# Reshaping a nanobody's interface with FliS

The nanobody studied here covers a largely helical face of the flagellar protein FliS from Leptolinea. Leucines, a tryptophan and other nonpolar side chains fill the middle of this surface, with polar and acidic residues along its edges.

Target sequence: MYNQGQVYRKQEVQTATPLHLVIMAYDLAIRSCDQKDMVTALKAVSALRDALDYNYAEIAMNLLALYNWCLDCIRKQEYKQARQTLAELREAWVTIENQMNAPKAHPASTGVSMAVRTA

Starting nanobody: QVQLVESGGGLVQAGGSLRLSCAASRRISRSYDVAWFRQAPGKEREFVAKIVGVNGRTTYGDSVKGRFTISRDNAEYLVYLQMDSLKPEDTAVYYCAANSFLFGSTEPEYYQYWGQGTQVTVSS

Residues are numbered sequentially along each chain, not by an antibody scheme. Every structure and binding outcome here is a computational prediction, not a measurement.

At the start, the binder's CDR3 lays Phe101, Leu102 and Phe103 across the nonpolar middle. In CDR1, Arg26, Ser29 and Ser31 converge on target Glu88, and Arg30 leans on target Trp69. In CDR2, Val54 covers target Asn62, Ala65 and Leu66, while Arg57 pairs with target Glu58. Each mutant is built on, and compared with, the working design, meaning the best sequence so far.

## CDR3 and the nonpolar patch

The modeled complex suggests that F101M tightens binding greatly. Phe101 lies against target Asn62, Leu63, Leu66 and Leu89, and methionine keeps this seat apart from Leu66. Contacts alone do not explain the gain, but a slender, flexible chain may fit among the leucines more easily than a rigid ring. F101M enters the working design.

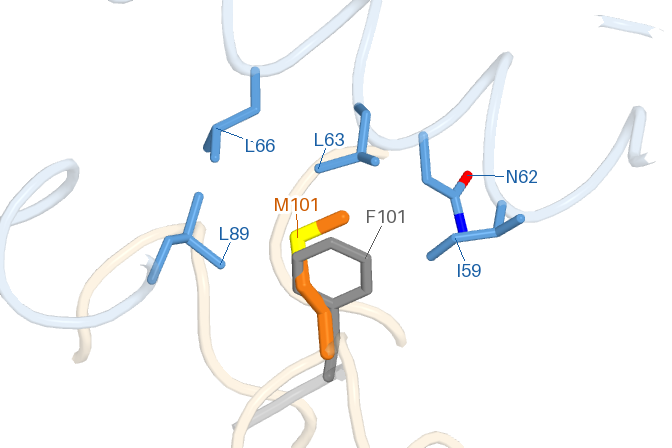
F101M beside target Asn62, Leu63, Leu66 and Leu89, with the old side chain gray, the new one orange and target residues blue. Dashes in these pictures mark polar contacts in a single prediction; the text counts only contacts that most of the models share.

Next comes M101Y/L102F, and the predicted verdict is a large loss. Before the change, Met101 sits by target Leu63 and Leu89, and Leu102 nestles among Leu63, Leu89, Ala92, Trp93 and Ile96. The mutant cannot be placed reliably on the target. Two neighboring rings may overcrowd the patch, though either could be responsible. The working design stands.

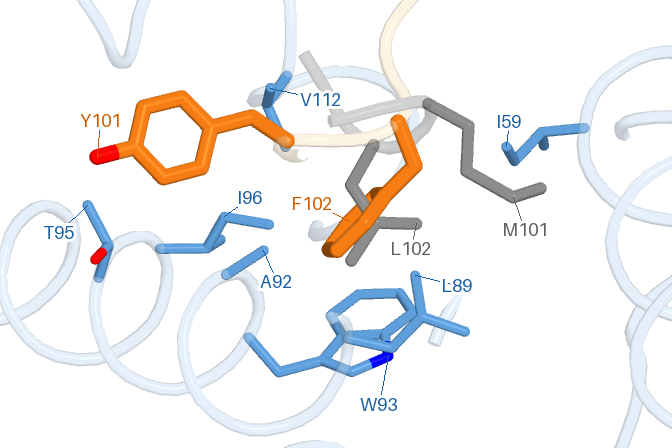
M101Y/L102F laid onto the earlier design's pose, near target Leu89, Ala92, Trp93 and Ile96.

## Around the central patch

The sequence containing Y32N/S100V is predicted to bind far more loosely, and is dropped. Binder Tyr32 rests against target Glu88, while Ser100 only grazes Leu89 and Ala92. With no dependable model of the new complex, the cause is uncertain: asparagine gives up the ring's broad surface, and branched valine may disturb the approach to Met101.

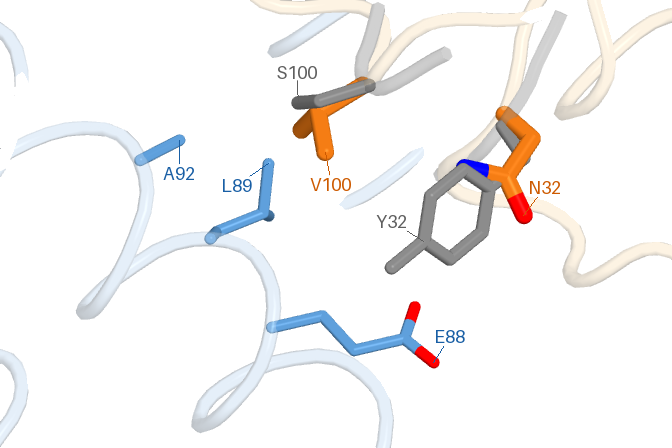
Y32N/S100V with target Glu88, Leu89 and Ala92.

The R30N/V52L mutant is a much weaker predicted binder than the working design, with no convincing binding mode. Arg30 had lain along target Trp69, as long arginine side chains often do on aromatic rings, and asparagine probably lacks the reach. Leucine also adds bulk where Val52 merely brushes target Asn62. Neither substitution is kept.

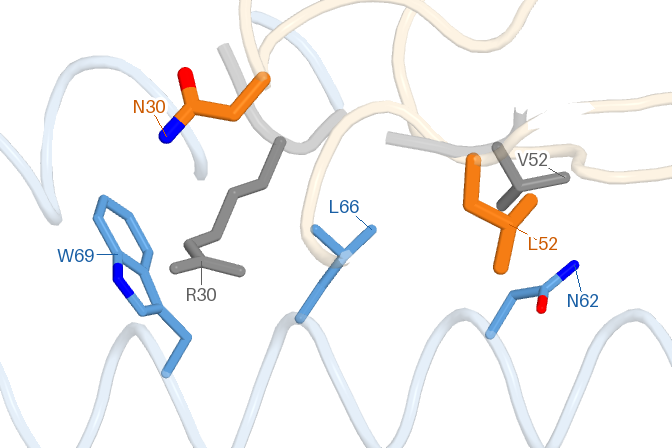
R30N/V52L with target Asn62, Leu66 and Trp69.

M101R, by my reading of the prediction, probably costs a great deal of affinity. Methionine's contacts with target Asn62, Leu63 and Leu89 give way to an uncertain placement. Arginine is also long and flexible, but it would bring a charge among leucines, which cannot replace the water it sheds. This lone substitution suggests that position 101 needs to be nonpolar, and methionine stays.

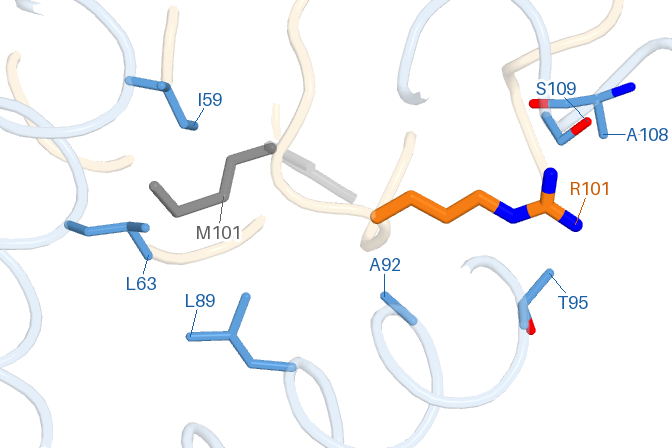
M101R laid onto the earlier design's pose, near target Ile59, Leu63, Leu89 and Ala92.

The model indicates that S100L/Y110M loosens binding sharply, leaving no trustworthy complex. Binder Tyr110 had hydrogen-bonded to the backbone of target Pro107 and rested on Ala108 and Ser109, and methionine has no hydroxyl for such a bond. Leucine, like valine earlier, enlarges Ser100 beside target Leu89 and Ala92. That position may have little room, but it is never changed alone. The pair is discarded.

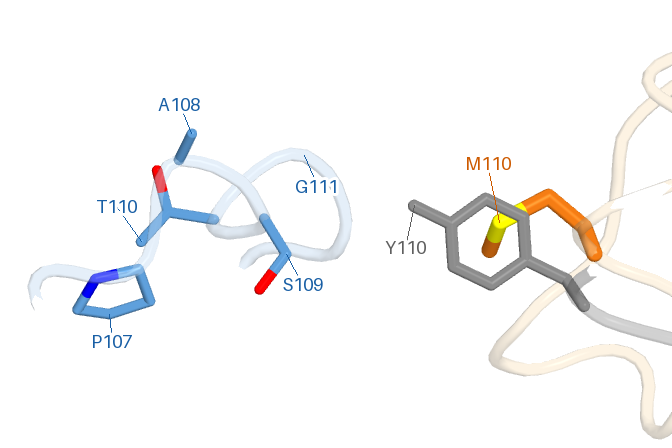
Y110M near target Pro107, Ala108 and Ser109.

## CDR2 and the outer side of CDR3

For V54M/R57N, the computed verdict is a loss. Met54 still meets target Ala65 and Leu66 but gives up valine's contact with Asn62. Short, neutral Asn57 has no lasting partner, so the salt bridge to target Glu58 disappears. Either change could account for the result, and neither is retained.

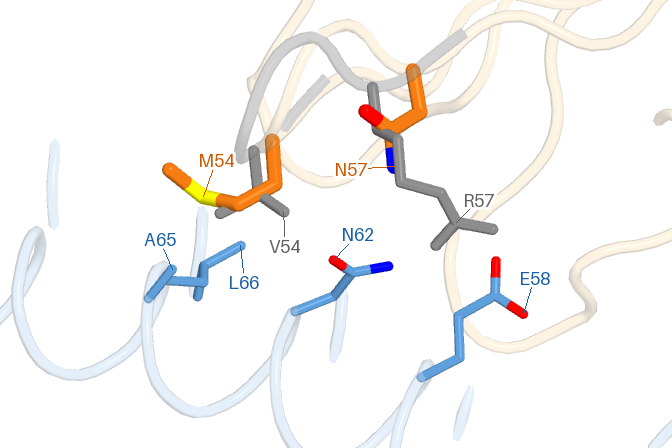
V54M/R57N with target Glu58, Asn62, Ala65 and Leu66.

The sequence carrying S31M/V54S/F103L is expected to bind much more loosely and has no well-defined position on FliS. Methionine removes the hydroxyl through which Ser31 bonds to target Glu88. Serine offers Ala65 and Leu66 less nonpolar surface than Val54 does, and leucine shrinks the side chain covering Ala92, Thr95, Ile96 and Val112. With all three loops altered, no single cause can be identified. The working design is unchanged.

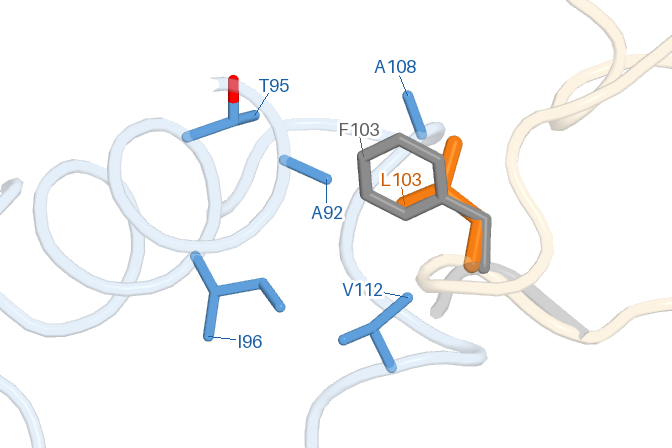
F103L laid onto the earlier design's pose, near target Ala92, Thr95, Ile96 and Val112.

The F103Y/G104T/E107G mutant is a stronger predicted binder than the working design. Of the target residues that Phe103 touches, Tyr103 holds only Val112. Thr104 lightly reaches target Ile59 and Gly111, where glycine had no steady contact, and binder position 107 has none before or after. These contacts do not clearly explain the gain. Tyrosine's hydroxyl may suit the edge of the patch, or moving the glycine may favor a better loop shape. All three substitutions are carried forward, with no way to divide the credit.

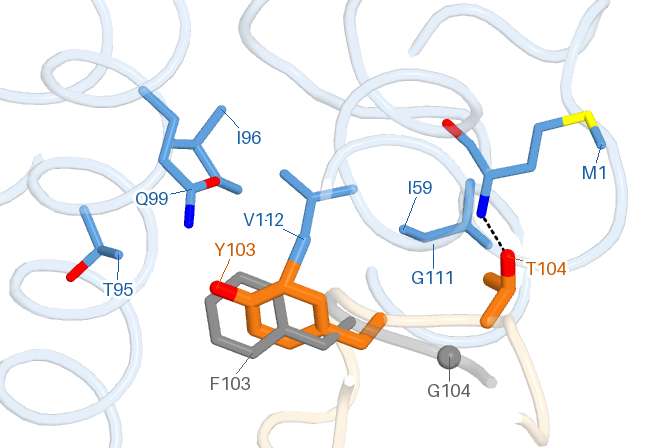
F103Y/G104T with target Ile59, Ile96, Gln99, Gly111 and Val112.

## The rim of the site

My reading of the model for R26E/S29V is a probable large drop in affinity. Glu26 loses arginine's salt bridge to target Glu88. Val29 touches Gln84 and Glu88 but cannot reproduce serine's hydrogen bonds to Thr85 and Glu88. Binder Ser31 also lets go of Glu88. A new hydrogen bond from Tyr32 to Glu88 and a restored bridge from Arg57 to Glu58 apparently do not compensate. This acidic edge seems to prefer hydrogen-bond donors to an added acid and a nonpolar group, and the mutant is set aside.

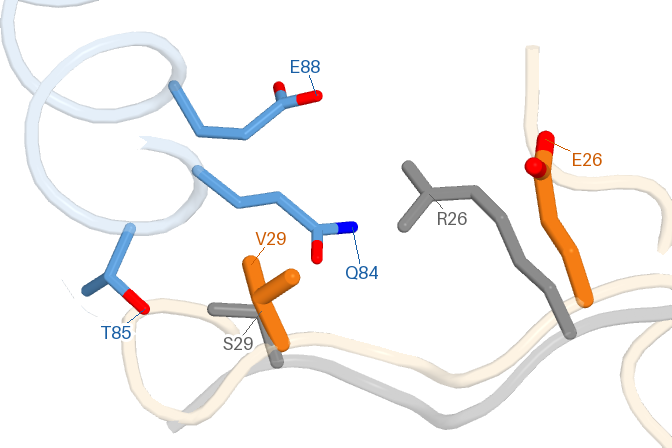
R26E/S29V with target Gln84, Thr85 and Glu88.

The predicted complex suggests that V54Q weakens binding. Glutamine touches target Asn62, Ala65 and Leu66, just as valine does. Elsewhere, binder Arg30 takes over a Leu66 contact that Met101 had regained, and Arg57 bridges to Glu58. The same partners need not mean the same fit: a polar amide probably suits Ala65 and Leu66 poorly. The methionine and serine mutants are also consistent with a preference for a compact, nonpolar side chain, so Val54 remains.

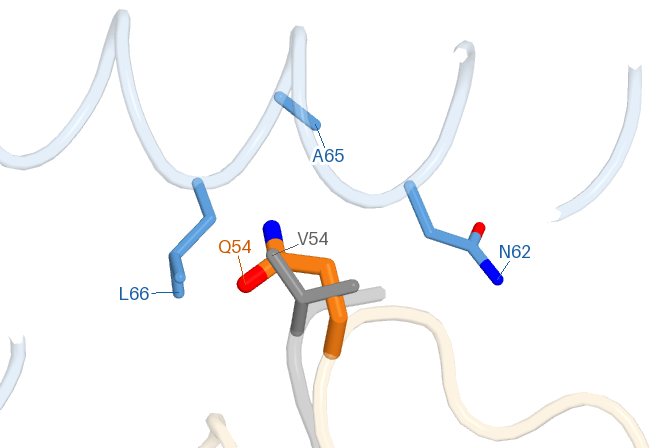
V54Q with target Asn62, Ala65 and Leu66.

With S105Y, the predicted verdict is a loss. Ser105 only skims target Gly111, and tyrosine presses against it more fully, so the contacts offer no explanation. Gly111 lies in a target loop, which may be too mobile to reward a large ring. Serine is kept.

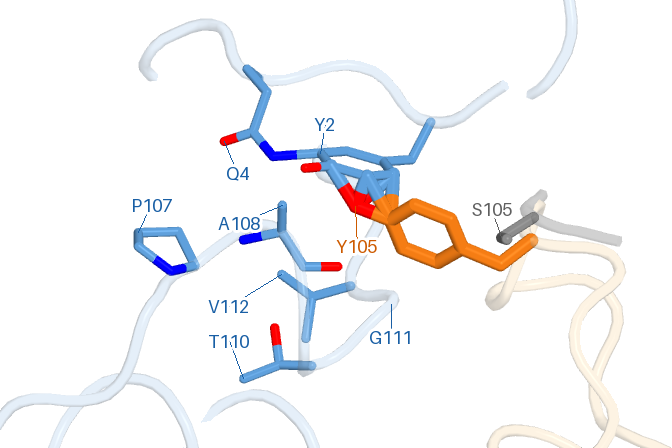
S105Y near target Pro107, Thr110, Gly111 and Val112.

## The CDR3 tip and its surroundings

The sequence with L102F/T104V is predicted to bind far more loosely, with no reliable docked arrangement. Phenylalanine again replaces the leucine enclosed by target Leu63, Leu89, Ala92, Trp93 and Ile96. Valine keeps the shape of Thr104 but removes its hydroxyl near Ile59 and Gly111. Both mutants with Phe102 fare badly, which hints at a pocket sized for leucine, although each has a second substitution. Leu102 and Thr104 stay.

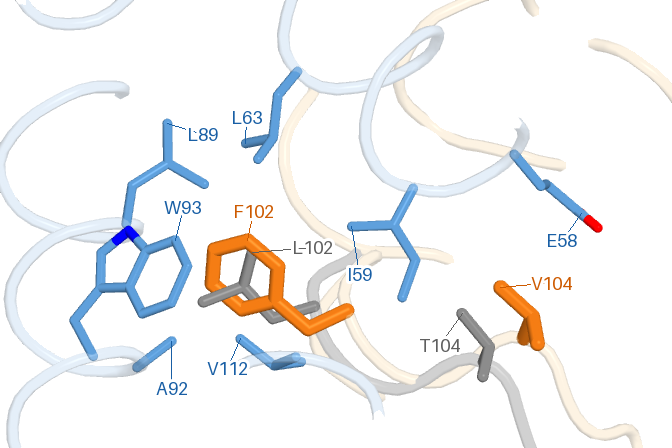
L102F/T104V with target Ile59, Leu63, Leu89, Ala92 and Trp93.

The S29L/L102P/Y103F mutant is a far weaker binder in the prediction, again without a credible pose. Leucine cannot make Ser29's hydrogen bonds to target Thr85 and Glu88. Proline would fill less of Leu102's pocket while constraining the backbone, and phenylalanine strips the hydroxyl from the ring beside target Val112. Any of these may contribute, and none is adopted.

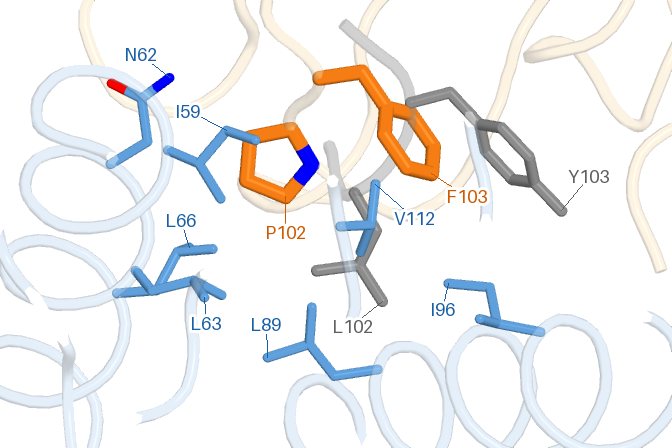
L102P/Y103F with target Leu63, Leu89, Ile96 and Val112.

On G53I/Q112K, I read the prediction as a probable gain in affinity. Neither binder position holds a steady target contact before or after, but the interface shifts around them. Binder Lys50 forms a salt bridge with target Glu58, and Val52 settles against Asn62 as Val54 leaves it. Arg26 and Tyr32 both release target Glu88. Replacing a flexible glycine may reshape CDR2, though the effect of Lys112 cannot be separated out. Both substitutions join the working design.

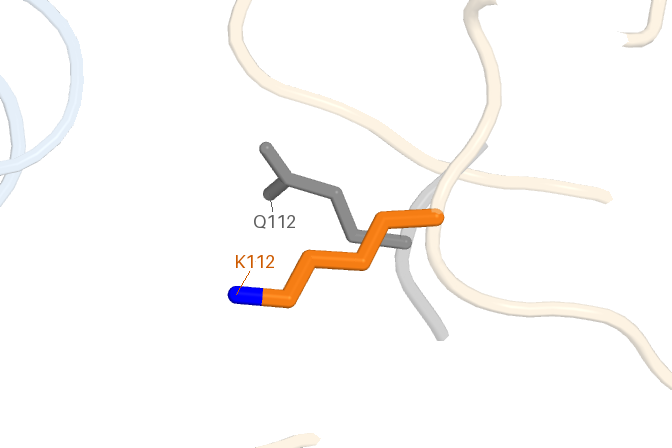
Q112K, with no target residue close enough to be drawn.

The modeled complex suggests that N99Q leaves binding about the same. Neither amide makes a lasting contact with FliS, so lengthening this binder side chain plausibly matters little. Met101 regains a contact with target Leu89 without apparent benefit, and Asn99 is retained.

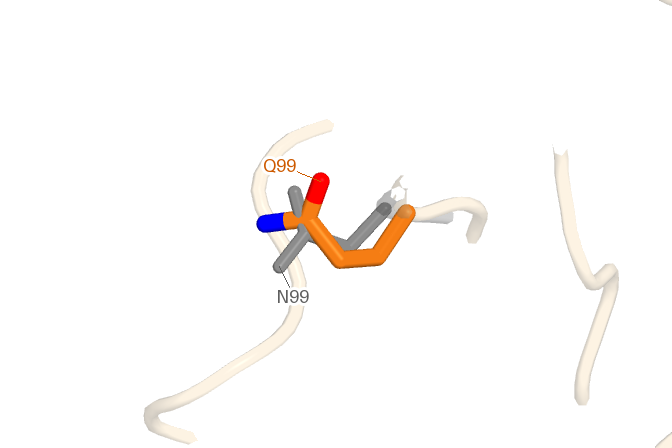
N99Q, with no target residue near enough to be shown.

## What FliS asks of a binder

The best design overall carries G53I/F101M/F103Y/G104T/E107G/Q112K. It is predicted to bind far better than the starting nanobody, with a confidently modeled interface.

Final nanobody: QVQLVESGGGLVQAGGSLRLSCAASRRISRSYDVAWFRQAPGKEREFVAKIVIVNGRTTYGDSVKGRFTISRDNAEYLVYLQMDSLKPEDTAVYYCAANSMLYTSTGPEYYKYWGQGTQVTVSS

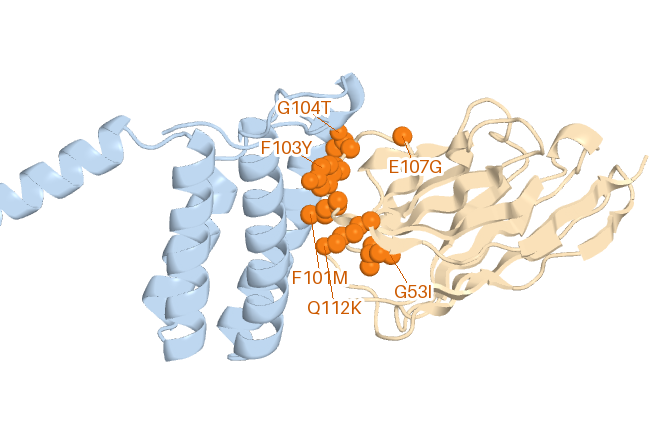
The whole final complex, with FliS pale blue, the binder pale orange and side chains that differ from the start shown as orange spheres.

The predictions favor a center of nonpolar, nonaromatic side chains. Binder Met101 lies against target Asn62, Leu63 and Leu66, and Leu102 sits among Ile59, Leu63, Leu89, Ala92, Trp93 and Ile96. Methionine at 101 is the only gain traced to a single substitution. At the edge of the patch, side chains with mixed character appear to suit: Tyr103 covers target Ile96 and Val112 while hydrogen-bonding to Gln99, and Thr104 meets Glu58 and Ile59.

Around the rim, the favored design offers hydroxyls from Ser29 and Ser31 to target Glu88, the long Arg30 to Trp69, and a positive charge from Lys50 to Glu58. Compact Val54 covers target Ala65 and Leu66, while Val52 and Asn55 engage Asn62, the latter through a hydrogen bond. Ser105 and Tyr110 rest against target Gly111.

Single substitutions argue against arginine at binder position 101, glutamine at 54 and tyrosine at 105. More tentatively, because the evidence comes from combined changes, the predictions disfavor a ring or proline at 102, extra bulk at 100, and removing the hydroxyls that face target Glu88.